Interviewer: One lysine on a helix of our target, the DUF3861 domain-containing protein from Crenobacter luteus, is modelled against much of the nanobody's CDR3 loop.

The target sequence is: MQGHQYRITVAPLGADGLPHGEALAFDAPCHDDMLAVAARLKTAALFDDDTTTRLAVGLKLFGEVLIEQRAHPLFAPLAGGAFADFMRGLKTAARTASND

The starting nanobody is: QVQLVESGGGLVQAGGSLRLSCAASRSDEIIDKMGWYRQAPGKQRELVADILRDGGTNYADSVKGRFTIARDNAKNTAYLQMNSLKPEDTAVYYCNAEPLVRLDGPLWGQGTQVTVSS

Here is the predicted structure of the unmutated complex.
Amino acid sequence: MQGHQYRITVAPLGADGLPHGEALAFDAPCHDDMLAVAARLKTAALFDDDTTTRLAVGLKLFGEVLIEQRAHPLFAPLAGGAFADFMRGLKTAARTASND
Amino acid sequence: QVQLVESGGGLVQAGGSLRLSCAASRSDEIIDKMGWYRQAPGKQRELVADILRDGGTNYADSVKGRFTIARDNAKNTAYLQMNSLKPEDTAVYYCNAEPLVRLDGPLWGQGTQVTVSS
């Protein structure tokens, strides 16, 4: 695969806002530079930075699974339909925000 | 990296036909949209035709009824059948592809010369 590798850690937070309990950690490949994607989407200003960051990371993690499992019956329909419409809309919004 | 491999251009007399092909080099990529743009000397690049993975097509008015776009999803390949060619169709034709999930894009081919003599 041509791309990047990331270590993702999900660390639960306690009521004091500090890590508490067992974390989930895994390595994830990504065709895109995930950090650059997040930055690019933030310039589009569709949402605040926190929402955009969650969208970018979640979308790229989910999207890589969709690519890998594209023949699986759960995922095959997502190569079209509402998910494809969402991706087209997101790309259009990001490109329009660039003033070009 | 996905690359687009184009073929099928050339010189043809008015009224003739040509068929362009464009194949994405990696079969494990999901390509949402494939198509062609063309650019004649001194003109801006313009959409000719594109086709979505689900089969939806879009054509420039100037080519409707004469050109037909199709794709083979198993091969990640699109085909442009160009019939009833006119000298005005003379241009460099560029294959274009838009990945579904990746935000890197669109991808462009190297271009294929199509020349229609009168």

Where does the binder sit?

Designer: Every structure and binding outcome here is computed, not measured, with outcomes judged from predicted interfaces. That lysine is target Lys91. CDR3 lies along it, between a hydrophobic patch around target Phe83 and the charged target residues Asp32 and Arg40. Numbering is sequential along each chain and follows no antibody scheme. Each trial is compared with the parent sequence, the best design so far.

Interviewer: Binder Asp28 in CDR1 has a backbone hydrogen bond to target Arg70. Should I worry that p.Asp28Asn might wreck binding?

Designer: No, it is predicted to leave binding about the same, so the parent sequence stays. Asn28 only grazes target His31, Ile67 and Arg70, suggesting that the charge and that bond matter little here.

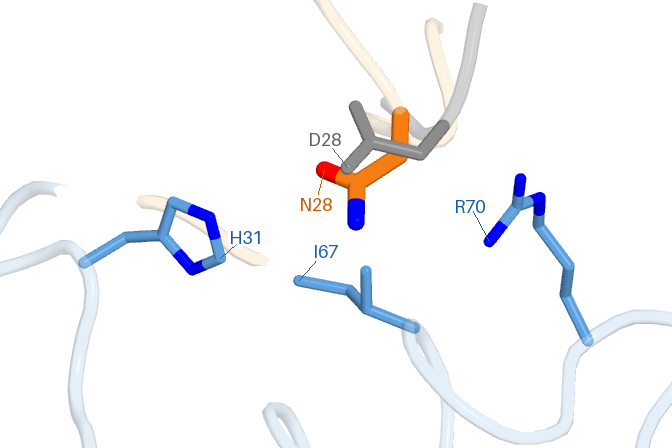
The p.Asp28Asn site, with the old side chain gray, the new one orange, and target His31, Ile67 and Arg70 blue. Each close-up shows one of several predicted models, with close polar atoms joined by dashes; the discussion ignores those that don't recur across predictions.

Interviewer: In CDR3, Leu103 rests against target Val37 and Lys91, with backbone bonds to target Asp32 and Arg40, while Gly105 bonds to target Arg95. What's the binding outcome of p.Leu103Ala/p.Gly105Asn?

Designer: No meaningful shift is predicted, and neither is kept. Ala103 retains only the bond to target Asp32, and Asn105 has no stable partner. The leucine's bulk seems dispensable in this pairing.

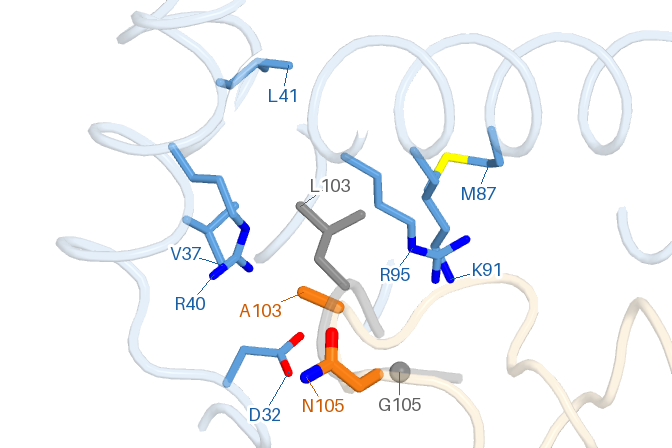
The p.Leu103Ala/p.Gly105Asn sites with target Asp32, Val37, Arg40 and Arg95.

Interviewer: Binder Leu100 covers target Ala79, Phe83, Ala84 and Met87, and binder Val101 touches target Gly63 and Ile67. Their backbones bond to target Lys91 and Lys60, respectively. How does p.Leu100Pro/p.Val101Pro compare with the parent sequence?

Designer: Its predicted affinity falls far short, and no reliable binding arrangement emerges. Proline restricts the backbone and lacks an amide hydrogen, so two together probably distort the loop.

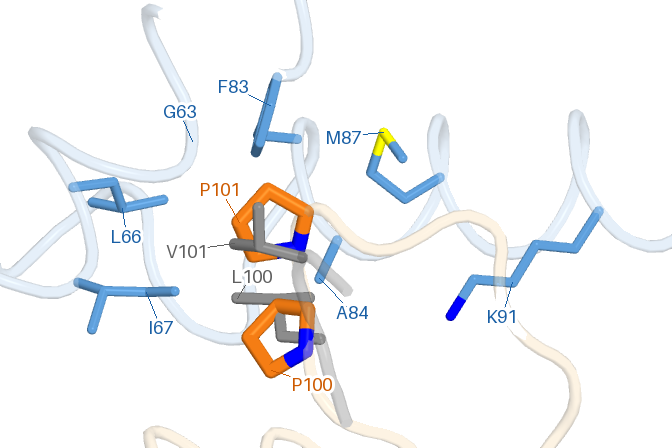
The p.Leu100Pro/p.Val101Pro sites with target Gly63, Phe83, Met87 and Lys91.

Interviewer: The binder's own Asp32, in CDR1, forms a salt bridge with target Arg88, and Val101 sits against target Gly63. Predict the effect of p.Asp32Tyr/p.Val101Arg on complex formation.

Designer: It is predicted to be strongly disfavoured, with no dependable placement of the binder. Losing the salt bridge could be responsible, as could forcing a long, positive side chain into hydrophobic surroundings.

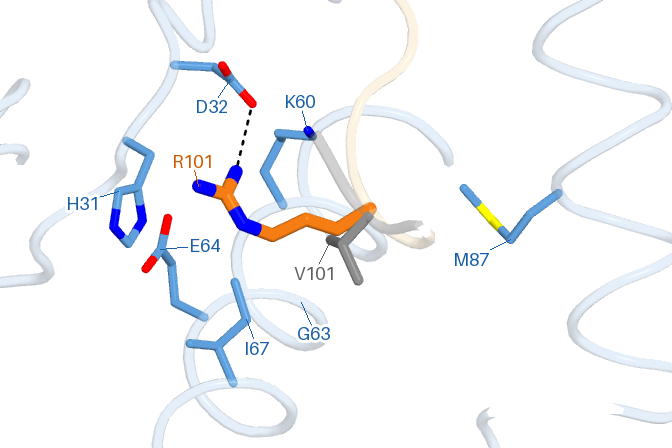
The p.Val101Arg site with target Lys60, Gly63, Glu64 and Ile67.

Interviewer: Asp54 in CDR2 has no stable contact, while Val101 meets target Lys60, Gly63 and Ile67. Should I worry about p.Asp54Asn/p.Val101Thr?

Designer: No, the pair is predicted to enhance binding, and both join the parent sequence. Asn54 brushes target Gly80, and Thr101 keeps target Lys60 and Gly63 as partners. Threonine preserves valine's small, branched shape while asparagine removes a charge, but either mutation could account for the gain.

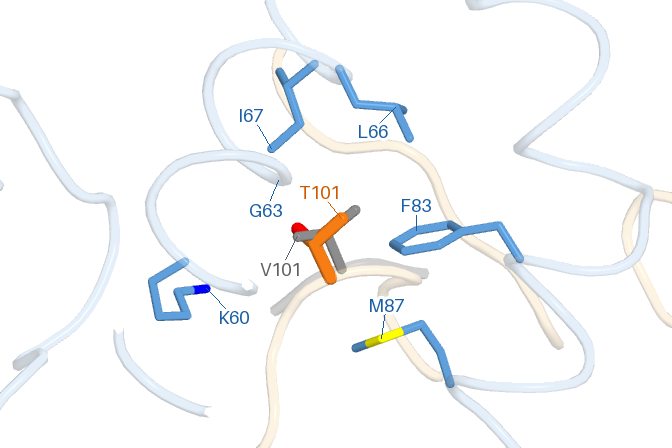
The p.Val101Thr site with target Lys60, Gly63 and Ile67.

Interviewer: Arg53 in CDR2 leans on target Ala79. What's the binding outcome of p.Arg53Tyr?

Designer: No meaningful shift is predicted, so arginine stays. Tyr53 touches the same alanine, and binder Asn54 gains a hydrogen bond to the backbone of target Gly80. Either side chain can apparently cover this small surface.

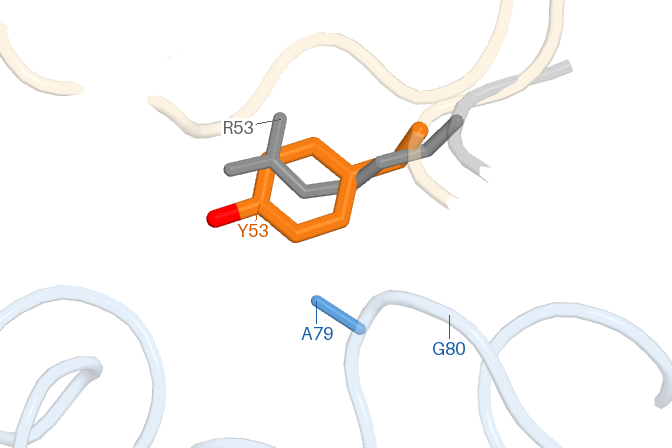
The p.Arg53Tyr site with target Ala79 and Gly80.

Interviewer: Binder Thr101 lies against target Gly63, and Gly105 now just reaches target Arg95. How does p.Thr101Phe/p.Gly105Tyr compare in affinity?

Designer: It is predicted to fall far short of the parent sequence. Phe101 reaches target Leu66, Ile67, Phe83 and Met87, while Tyr105 finds no lasting partner. Binder Leu100 loses target Phe83, and binder Arg102 loses its backbone bond to target Lys91, so the ring at 101 may displace its neighbours.

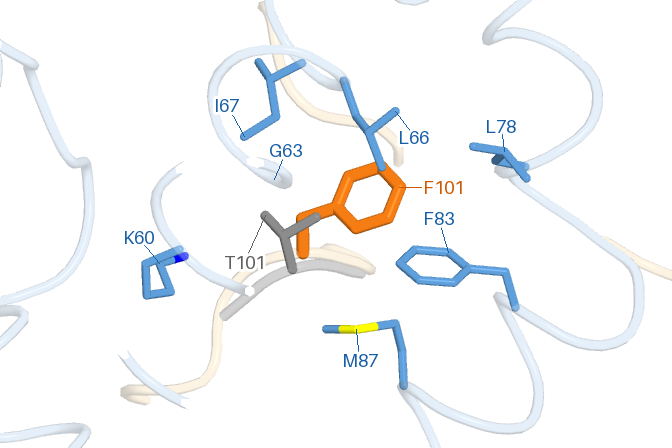
The p.Thr101Phe site with target Leu66, Ile67, Phe83 and Met87.

Interviewer: Binder Asp32 pairs with target Arg88. Binder Asp104 pairs with target Arg40 and bonds to target Arg95, but lies near the like charge of target Asp32. Predict the effect of p.Asp32Met/p.Asp104Arg.

Designer: Complex formation is predicted to be strongly disfavoured, with no convincing docked arrangement. Both salt bridges become impossible, and the target's nearby arginines may repel Arg104.

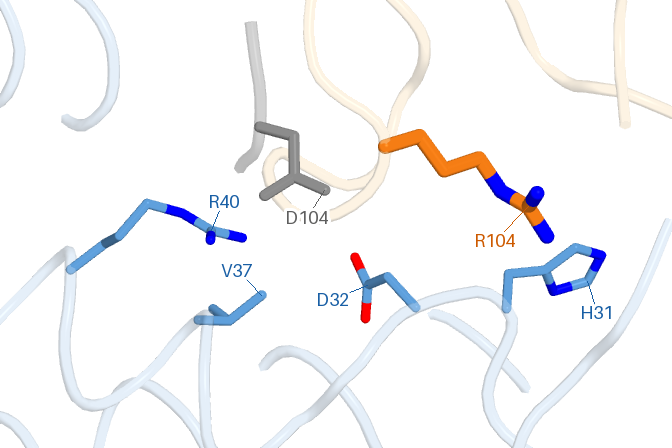
The p.Asp104Arg site, with the variant laid onto the earlier pose, beside target Asp32, Val37 and Arg40.

Interviewer: Binder Asp104 sits by target Asp32 and Arg40. I'm worried p.Asp104Ser might wreck binding. Should I be?

Designer: No, it is expected to enhance it, and the parent sequence takes it on. Ser104 hydrogen-bonds to target Asp32 through both side chain and backbone, and binder Leu103 regains a backbone bond there. Replacing repulsion with a small hydrogen-bond donor appears to outweigh the lost salt bridge.

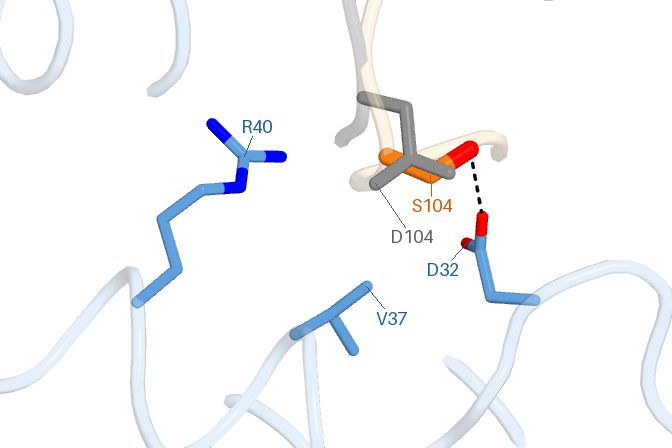
The p.Asp104Ser site with target Asp32, Val37 and Arg40.

Interviewer: Binder Arg53 now skims target Ala79, and Leu100 covers the target's hydrophobic patch. What's the outcome of p.Arg53Tyr/p.Leu100Met?

Designer: A large reduction in predicted binding. Tyr53 rests on target Ala79, while Met100 trades target Met87 for Leu66. Since the tyrosine alone is neutral on an earlier parent sequence, methionine is the likelier cause, perhaps fitting less snugly than branched leucine.

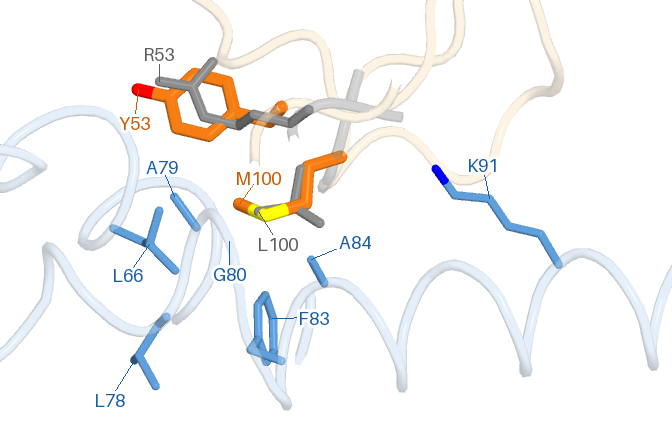
The p.Arg53Tyr/p.Leu100Met sites with target Leu66, Ala79, Phe83 and Ala84.

Interviewer: Binder Arg102 touches target Asp32 and bonds to target Lys91, while Leu103 lies against target Val37 and Lys60. How does p.Arg102Phe/p.Leu103Phe compare with the parent sequence?

Designer: It falls far short in modelled affinity, and its placement is too uncertain to read contacts. Two adjacent rings may suit this largely charged area poorly.

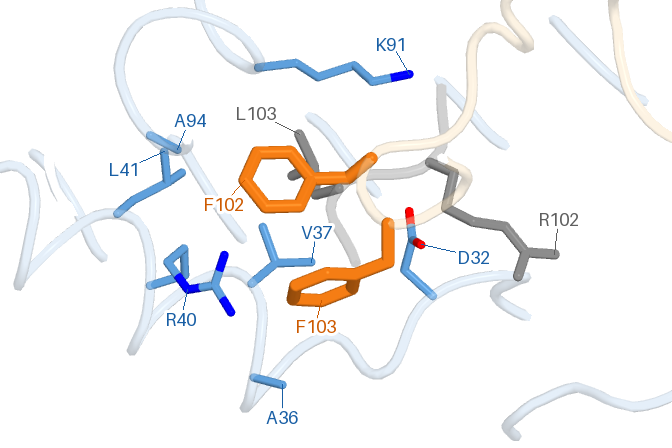
The p.Arg102Phe/p.Leu103Phe sites with target Asp32, Val37, Arg40 and Lys91.

Interviewer: Binder Asp28 now hydrogen-bonds to target His31 as well as Arg70, and Thr101 faces target Gly63. Predict the effect of p.Asp28Gln/p.Thr101Leu.

Designer: Complex formation is predicted to be strongly disfavoured. Gln28 keeps only the bond to target Arg70. Leu101 adds target Leu66, Ile67, Phe83 and Met87, but binder Arg102 again loses its bond to target Lys91. Extra hydrophobic contact may come at the expense of the loop's fit.

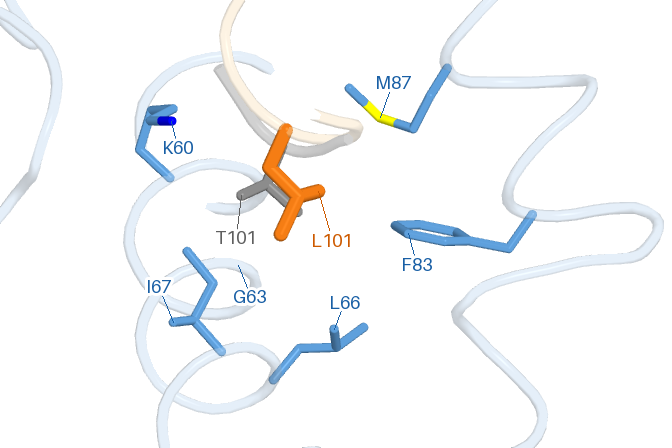
The p.Thr101Leu site with target Gly63, Leu66, Phe83 and Met87.

Interviewer: Binder Pro99 has a backbone bond to target Lys91, and Ser104 holds target Asp32. Should I worry about p.Pro99Asn/p.Ser104Thr?

Designer: Yes, binding is predicted to worsen greatly. Asn99 keeps the backbone bond, but Thr104 only brushes target Asp32, Arg40 and Arg95. Its extra methyl may spoil the hydrogen-bond geometry, or losing proline may loosen the loop.

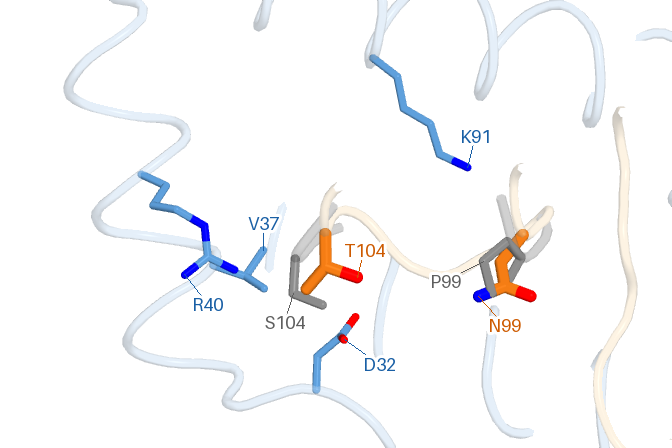
The p.Pro99Asn/p.Ser104Thr sites with target Asp32, Arg40 and Lys91.

Interviewer: Leu52 in CDR2 rests against target Arg88, and Thr101 against target Gly63. What's the binding outcome of p.Leu52Asn/p.Thr101Tyr?

Designer: A large predicted reduction. Asn52 loses steady contact. Tyr101 enters the hydrophobic patch and bonds to the backbone of target Ala79, while binder Leu100 loses target Phe83, as it does beside Phe101. Crowding is plausible, though losing Leu52 may also count.

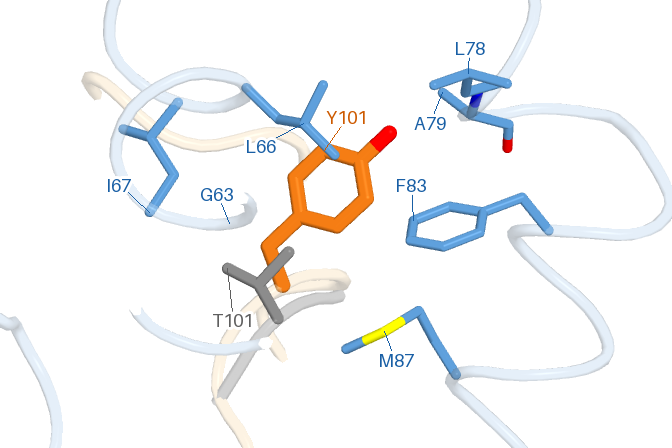
The p.Thr101Tyr site with target Leu66, Ala79, Phe83 and Met87.

Interviewer: Ile30 in CDR1 touches target Leu66, Arg70 and Ala79, and Ser104 bonds to target Asp32. How does p.Ile30Gln/p.Ser104Asp compare in affinity?

Designer: It is predicted to fall far below the parent sequence. Gln30 retains only target Arg70, and Asp104 recovers its salt bridge to target Arg40 while again approaching target Asp32. Renewed repulsion probably hurts, and lost hydrophobic contact may add to it.

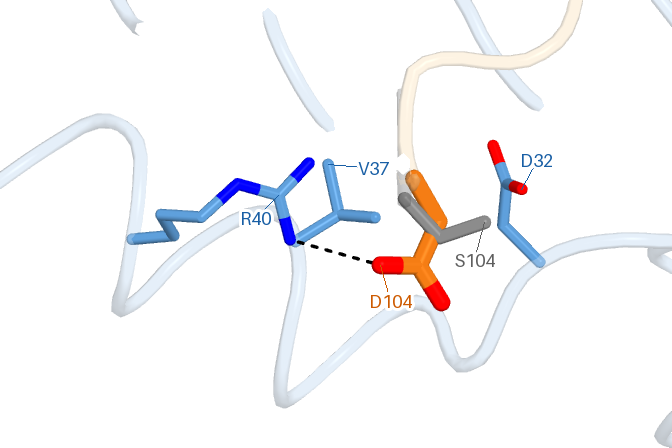
The p.Ser104Asp site with target Asp32, Val37 and Arg40.

Interviewer: Binder Leu103 touches target Val37 and Lys60 and, like Ser104, bonds to target Asp32. Predict the effect of p.Leu103His/p.Ser104Ile.

Designer: Complex formation is predicted to be disfavoured. His103 touches target His31, with backbone bonds to target Asp32 and Lys91. Ile104 meets target Val37, Arg40, Ala94 and Arg95 but has no hydroxyl to offer. That may matter, as may binder Asp28 losing its hydrogen bonds.

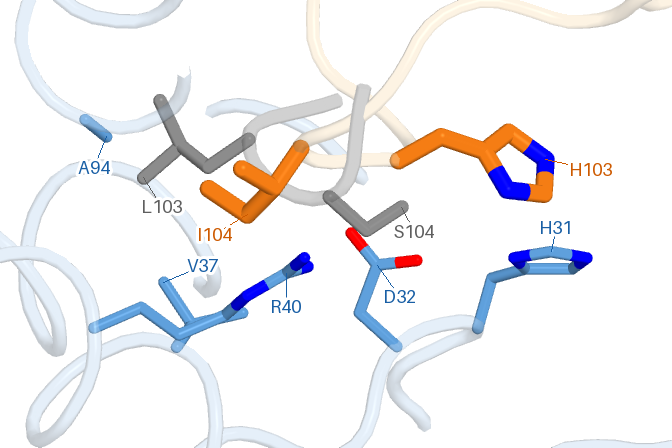
The p.Leu103His/p.Ser104Ile sites, with the old binder laid onto the new pose, beside target His31, Asp32, Val37 and Arg40.

Interviewer: With binder Leu103 against target Val37 and Lys60, should I worry about p.Leu103Tyr alone?

Designer: Yes, binding is predicted to worsen. Tyr103 keeps those partners and adds target Arg40, Met87 and Lys91, but binder Asp28 and Glu29 lose target His31. Accommodating the ring may shift CDR1.

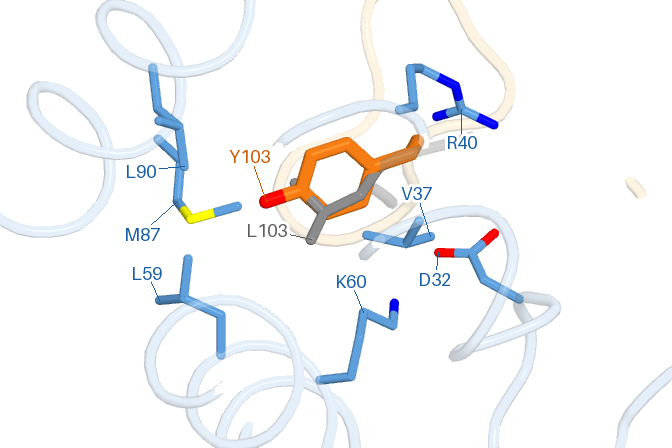
The p.Leu103Tyr site with target Val37, Arg40, Lys60 and Met87.

Interviewer: Lys33 in CDR1 has no stable partner, and Arg53 skims target Ala79. What's the binding outcome of p.Lys33Thr/p.Arg53Tyr?

Designer: A predicted improvement, and both enter the parent sequence. Thr33 grazes target Arg88, Tyr53 settles on target Ala79, and binder Asn54 touches and hydrogen-bonds to target Gly80. Given tyrosine's earlier neutral result, removing a positive charge near Arg88 may help, but threonine is never tested alone.

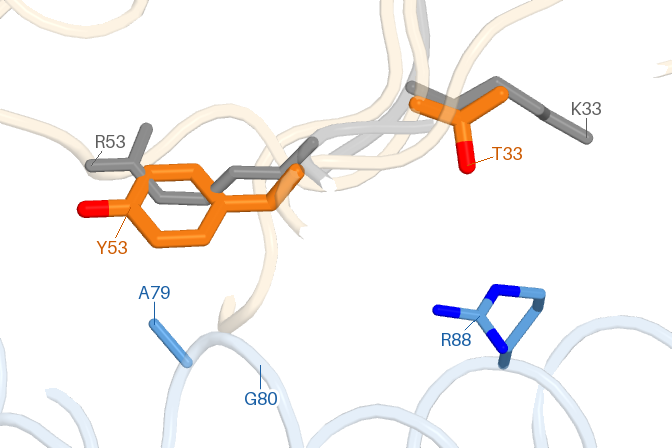
The p.Lys33Thr/p.Arg53Tyr sites with target Ala79, Gly80 and Arg88.

Interviewer: Glu29 in CDR1 lies against target His31 and Ile67. How does p.Glu29Asp compare with the parent sequence?

Designer: It falls short in predicted affinity. Asp29 reaches only target Ile67, and binder Ser104 loses its backbone bond to target Asp32. The charge is unchanged, so glutamate's extra length probably matters.

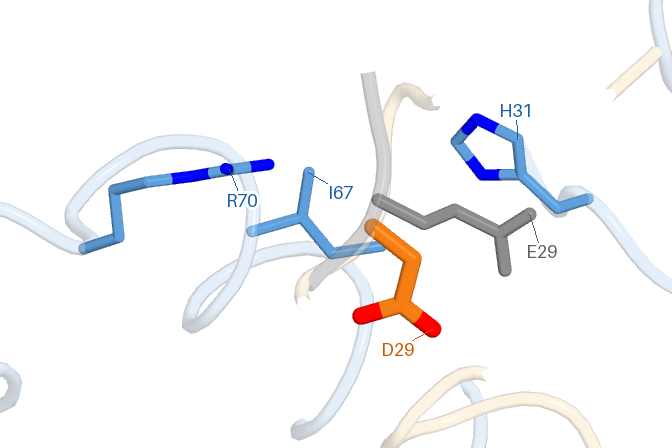
The p.Glu29Asp site with target His31, Ile67 and Arg70.

Interviewer: Which design is best overall?

Designer: The one carrying p.Lys33Thr/p.Arg53Tyr/p.Asp54Asn/p.Val101Thr/p.Asp104Ser, which is predicted to bind far better than the start.

Its sequence is: QVQLVESGGGLVQAGGSLRLSCAASRSDEIIDTMGWYRQAPGKQRELVADILYNGGTNYADSVKGRFTIARDNAKNTAYLQMNSLKPEDTAVYYCNAEPLTRLSGPLWGQGTQVTVSS

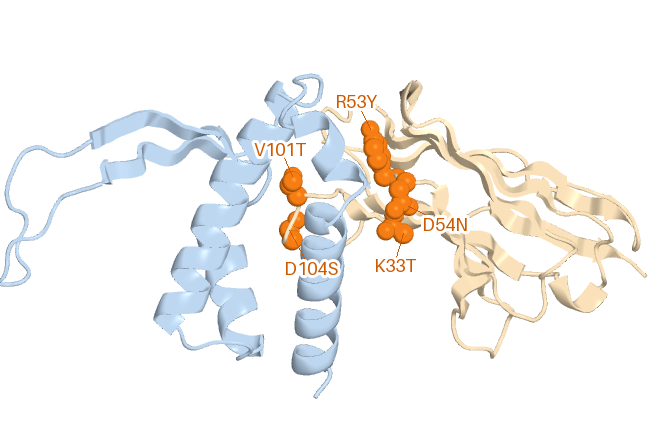
The whole final complex, with the target pale blue, the binder pale orange, and side chains that differ from the start as orange spheres.

Interviewer: What does this target want from a binder?

Designer: The predictions favour a CDR3 whose backbone bonds to target Lys91, Lys60 and Asp32, with binder Glu98 pairing with target Lys91 and Arg95. They favour leucine at binder position 100 for the hydrophobic patch, a small branched residue at 101 and, most clearly, serine at 104 facing target Asp32.

Around that core, the favoured design keeps binder Glu29 for reach, Ile30 and Leu52 for packing, and its own Asp32 opposite target Arg88, with uncharged residues at 33, 53 and 54.

The predictions disfavour bulky residues at binder position 101, prolines at 100 and 101, rings at 103, and charged or branched residues at 104, though much of that evidence comes from paired mutations. Extra contacts appear to be a poor trade when they unseat neighbouring ones.